Mutations in a minibinder designed against a Cryobacterium acetyltransferase

The starting design was a 66-residue minibinder that laid two helices against the N-terminal helix of its target, an acetyltransferase from an unclassified Cryobacterium.

Target sequence: MIVSALRIVRAVIAFRMAGAHVNGTPRVFGRLPQVRNKGTLNIGSGFQVRGQRFRVGIAVDRDGTLNIGEHVFLNQGVSIAARTTITIGDHTKIADLVTIQDTNYHRVSPDEPVVSAPITIGRNVWLGRLSIISPGVTIGDNAVVAAGSIVTKDVMPNTVVAGTPAKFLRSFTTPPGWVRD

Starting design: SWKKSLKALLKILDKYEDEIDKYENEDFKDKSDGSKYEKLKFQISKVLQAIIKFYIYIFNSYINKN

On the binder's first helix, L6, K7, L10, L13, Y16 and I20 covered a stretch of the target running from V3 to M17. Beside them, binder D14 and E17 formed salt bridges with target R10, and binder E17, D21 and E24 with target R7. From the second helix, K41, I44, S45 and L48 gathered around target I2 and its neighbours.

Every structure and binding outcome here was computed, and none came from experiment. Each step was made on, and compared with, the best design so far, called the template.

Step 1. L13E with Y16W was predicted to diminish binding severely. Binder L13 had rested against target L6 and R10, and binder Y16 against target L6, but the variant could not be placed reliably. A charge in this nonpolar contact or the bulkier ring could have been responsible.

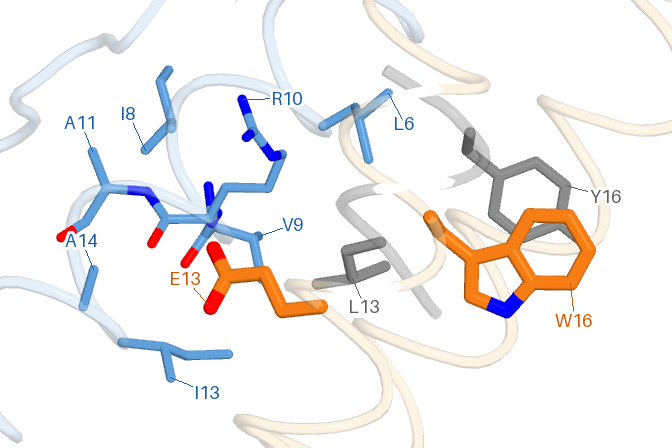
L13E and Y16W laid onto the template's pose near target L6, V9 and R10, with old side chains in gray, new ones in orange and target residues in blue. These views use one predicted model apiece and draw its polar contacts as dashes; a bond that most other predictions lack is treated as absent in the text.

Step 2. E26K left predicted binding essentially unchanged. Neither glutamate nor lysine at this binder loop position made lasting contact with the target, which may explain why the charge reversal was tolerated. Elsewhere, binder E17 lost its salt bridge to target R10, and binder K41 and L48 left target I2. The mutation was not kept.

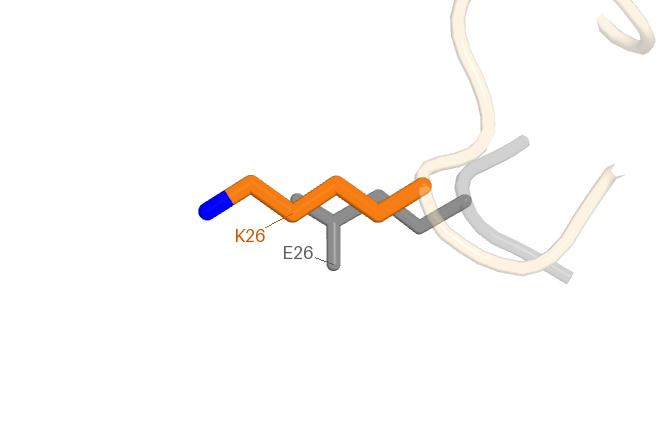
E26K, with no target residue near enough to be drawn.

Step 3. For I20V with L48Q, the predicted effect was strongly negative. Binder I20 had touched target V3, while binder L48 had nestled among target I2, A5, L6 and V9. No dependable arrangement emerged for the variant. A polar amide probably suited that hydrophobic patch poorly, although the shorter valine may also have contributed.

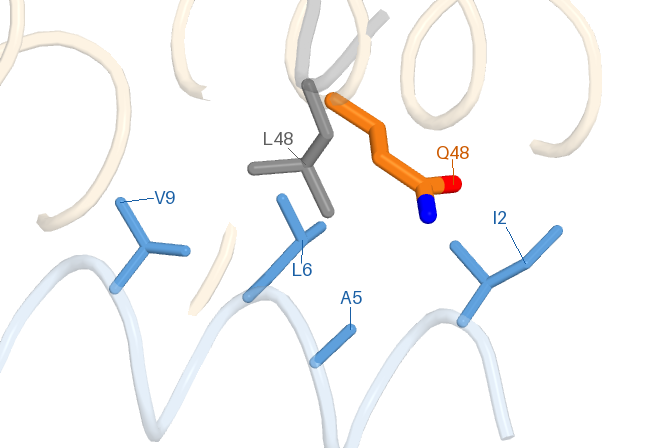
L48Q beside target I2, A5, L6 and V9.

Step 4. E17Q was predicted to diminish binding. The binder's glutamate had bridged target R7 and R10 and hydrogen-bonded to the backbone of target G30. Glutamine instead lay against target L6 and R10, with a hydrogen bond to the latter. As the side chains are similar in size, the missing negative charge was the likely cause.

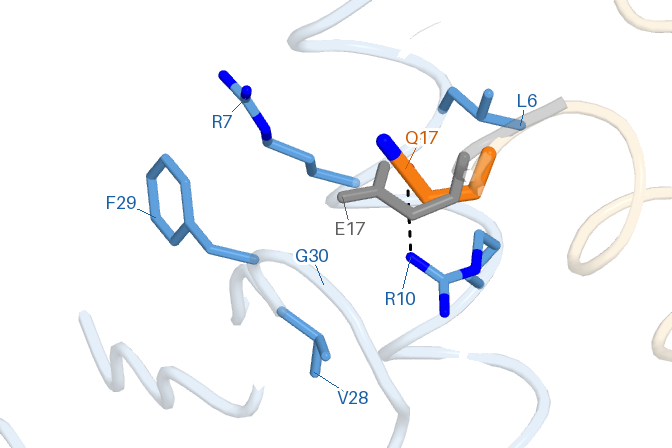
E17Q among target L6, R7, R10 and G30.

Step 5. Combining E17Q with L48F had a strongly negative predicted effect. Glutamine again gave up the salt bridges, and binder D21 also parted from target R7. Binder F48 met target I2, A5, L6 and V9, just as leucine had. The drop exceeded that of E17Q alone, suggesting that the ring carried a further cost.

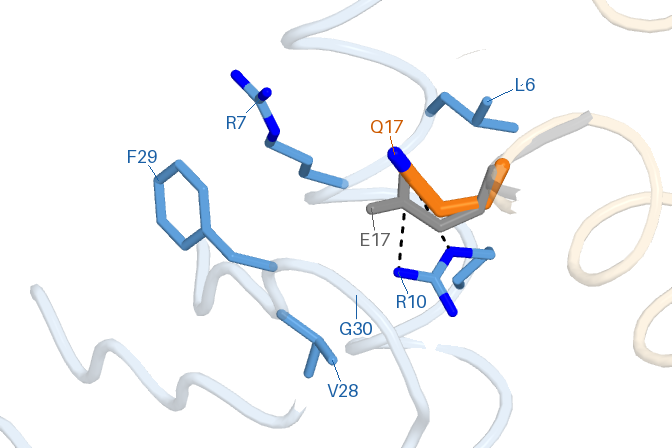
E17Q in the double mutant, near target R7, R10 and G30.

Step 6. K7R was predicted to boost binding, and the variant became the template. Like the lysine before it, binder R7 leaned on target M17. Binder I52 gained contact with target V9, while binder K41 and L48 lost target I2. The broad guanidinium group may have sat better against methionine, though the contacts did not clearly explain the gain.

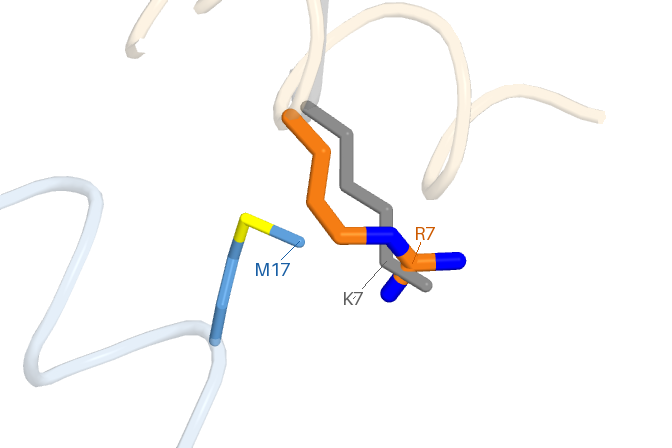
K7R next to target M17.

Step 7. The predicted effect of L13E with D21S was strongly negative, and the binder's position became uncertain. Glutamate put a charge where leucine had met target L6 and R10, and serine removed an acid that had paired with target R7 in the starting design. L13E was shared with step 1, which cast suspicion on it without isolating it.

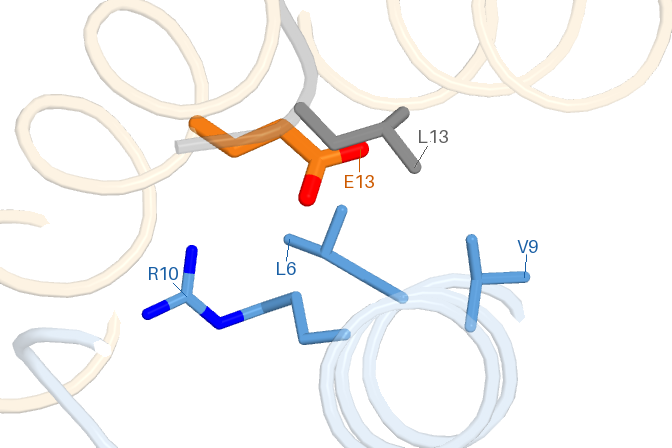
L13E facing target L6, V9 and R10.

Step 8. Together, L6I and E24K were predicted to diminish binding. Binder I6 preserved the leucine's contact with target M17, whereas binder K24 lost the salt bridge to target R7 and found no steady partner. Binder E17 also stopped packing against that arginine. Placing like charges together was a plausible cause, but a cost from the β-branched isoleucine could not be excluded.

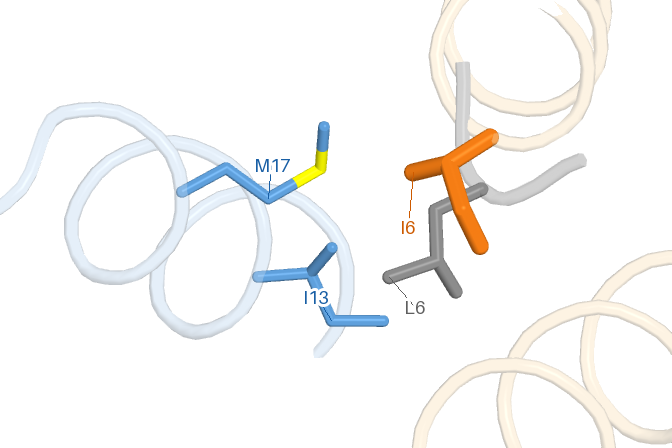
L6I alongside target I13 and M17.

Step 9. L13H alone was predicted to diminish binding sharply, leaving no trustworthy model of the complex. The binder's leucine had fitted against target L6 and R10. A flat, polar imidazole was presumably a poor substitute against a leucine and the aliphatic stem of an arginine.

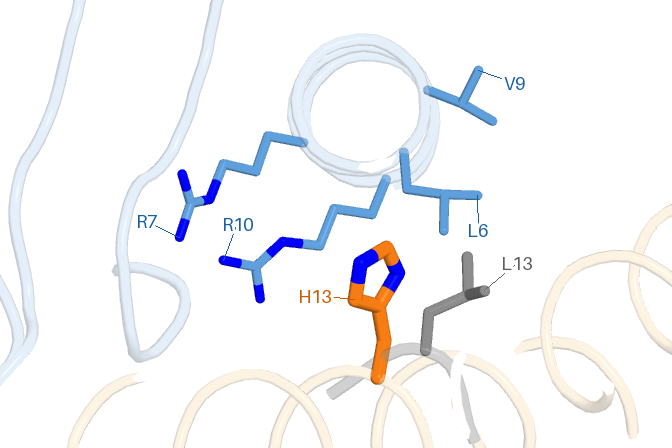
L13H with target L6, R7, V9 and R10.

Step 10. E24F had a large negative effect on predicted binding. Binder E24 had formed a salt bridge with target R7, and the variant had no reliable placement. Phenylalanine cannot supply that charge pairing, so this result, like step 8, pointed to a preference for an acid here.

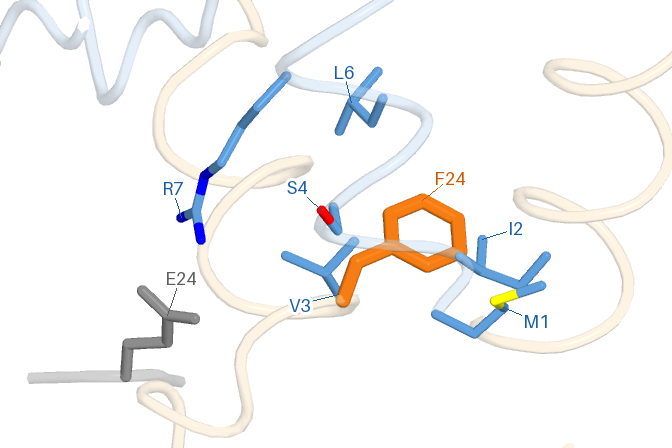
E24F laid onto the template's pose, near target V3, S4 and R7.

Step 11. L10E with S45L was predicted to diminish binding greatly, and no convincing complex was obtained. Binder L10 had been enclosed by target R10, I13, A14 and L32, and binder S45 had touched target I2. Burying a carboxylate in the largely nonpolar pocket was probably costly, although the larger residue at position 45 was not tested separately.

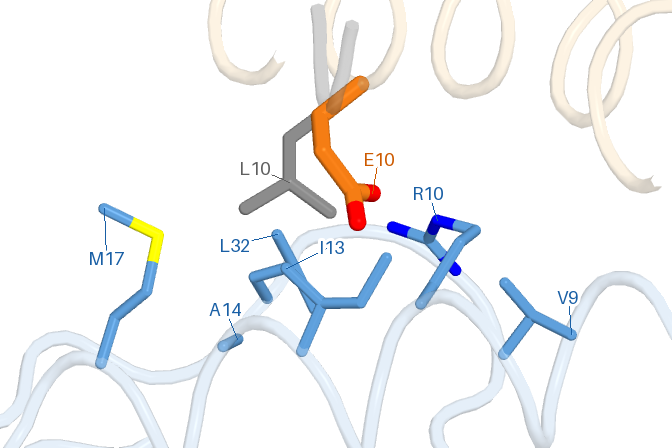
L10E laid onto the template's pose, among target R10, I13, A14 and L32.

Step 12. For D14N with L48F, the predicted effect was negative. Binder N14 held target R10 by a hydrogen bond in place of a salt bridge. Binder F48 kept target A5, L6 and V9 and added I2, but binder I52 and Y55 lost target V9 and I13, respectively. Either the lost charge or the shifted packing could have accounted for the decline.

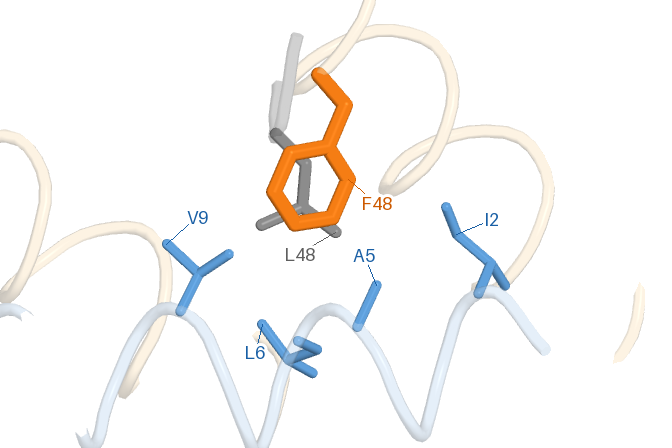
L48F in the double mutant, against target I2, A5, L6 and V9.

Step 13. D14E was about neutral for predicted binding and was not carried forward. The longer acid exchanged its salt bridge with target R10 for bridges with target R31 and R55, and binder D18 also paired with target R31. The new pairings apparently did no more than replace the old.

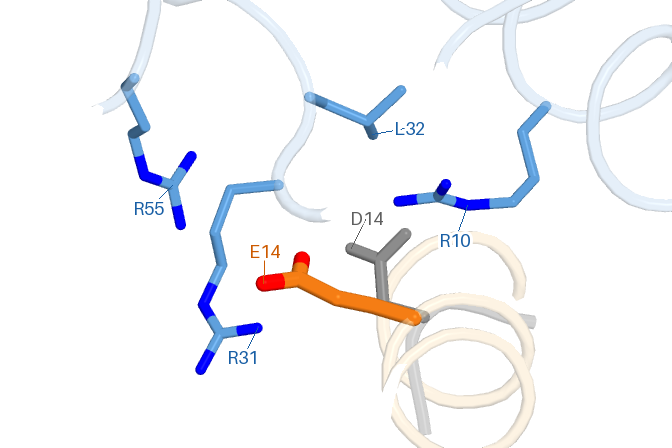
D14E near target R10, R31, L32 and R55.

Step 14. On its own, L48F was predicted to diminish binding. As in step 12, binder F48 and K41 reached target I2, while binder I52 and Y55 came away from target V9 and I13. The larger ring may have gained local contact at the expense of the fit farther along the second helix.

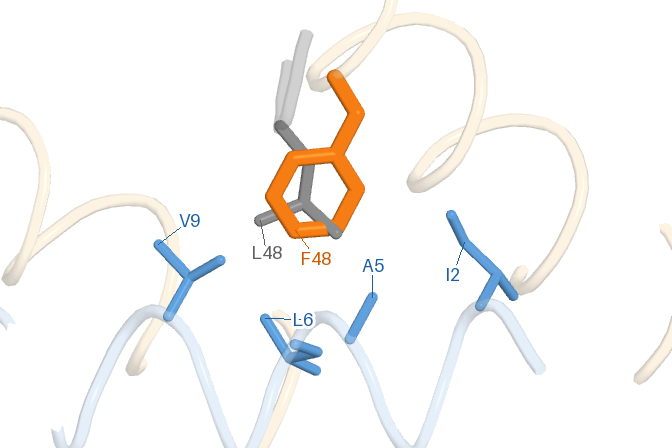
L48F against target I2, A5, L6 and V9.

Step 15. The predicted effect of L10G was strongly negative, and the variant found no well-defined position. Glycine removed the binder side chain that had filled the space among target R10, I13, A14 and L32, and it may also have loosened the helix. Together with step 11, this suggested that the pocket needed hydrophobic bulk.

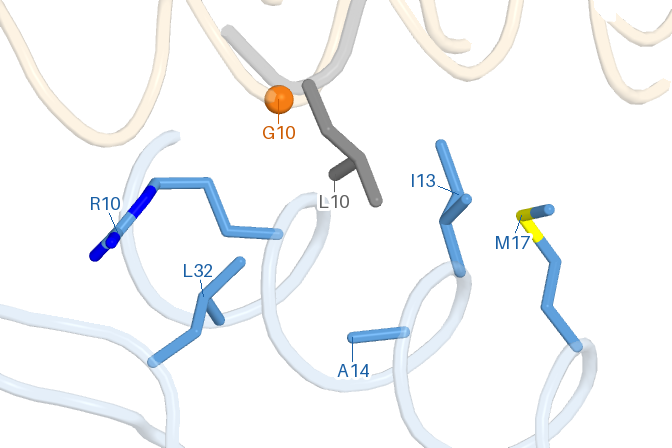
L10G laid onto the template's pose, beside target R10, I13, A14 and L32.

Step 16. A50P with S61N was predicted to boost binding, and both mutations entered the template. Neither binder position made steady contact with the target before or after. Binder K41 and L48 regained target I2, and binder Y16 lost target L6. Proline usually bends or disrupts a helix and might have adjusted how the second one lay, but the contacts established neither the mechanism nor which mutation mattered.

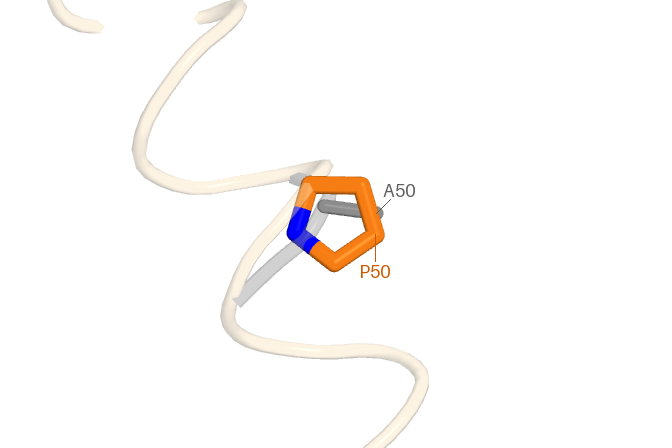
A50P, with no target residue close enough to be shown.

Step 17. L13E by itself was predicted to diminish binding severely. With the leucine that had met target L6 and R10 replaced, the binder again could not be positioned with confidence. This mutation could therefore have sufficed for the losses in steps 1 and 7. The nearby arginine apparently did not compensate for putting an acid into a hydrophobic contact.

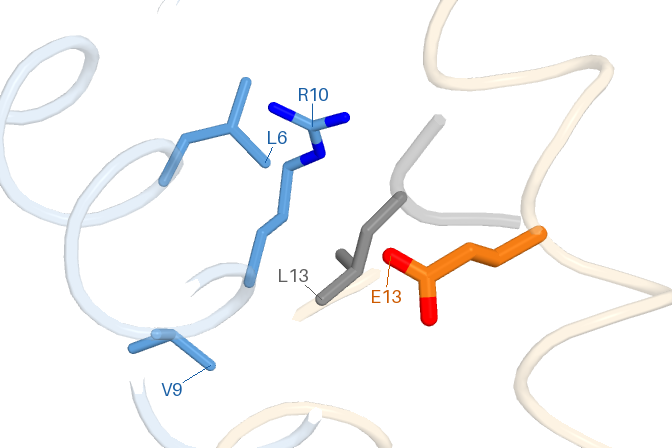
L13E laid onto the template's pose, by target L6, V9 and R10.

The best design overall came from step 16 and carried K7R, A50P and S61N. Its predicted binding was far better than that of the starting design, and its interface was modelled with confidence.

Final design: SWKKSLRALLKILDKYEDEIDKYENEDFKDKSDGSKYEKLKFQISKVLQPIIKFYIYIFNNYINKN

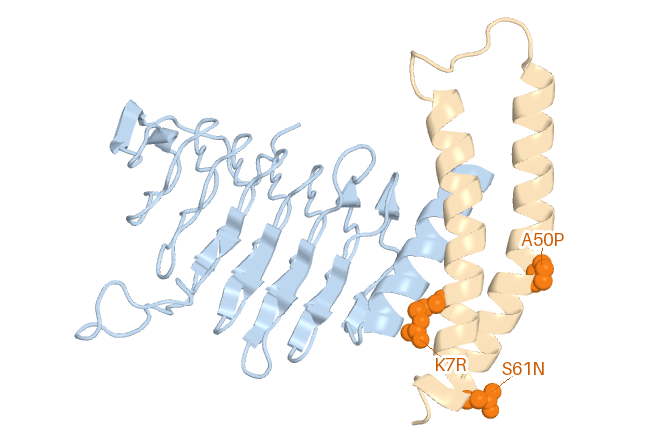
The whole final complex, with the target in pale blue, the binder in pale orange and side chains that differ from the start as orange spheres.

The predictions favored a binder that covered the target's helix with aliphatic side chains and met its arginines with acids. Leucine was preferred over every alternative tried at binder positions 10 (against target I13, A14 and L32), 13 (against target L6 and R10) and 48 (against target I2, A5, L6 and V9). Binder I52, Y55 and F59 extended the final interface from target V9 to R16, but were never varied.

Among the binder's charged positions, the predictions favored glutamate at 17, between target R7 and R10, and at 24, beside target R7. Position 14 accepted either acid, and arginine was preferred to lysine at 7, against target M17. Outside the interface, binder P50 and N61 were favorable as a pair. The changes predicted to be worth avoiding were polar or charged residues at 13, glycine at 10, phenylalanine at 48 and loss of the acid at 17 or 24. Glutamate at 10 and glutamine at 48 also looked unfavorable, though each was seen only alongside another mutation.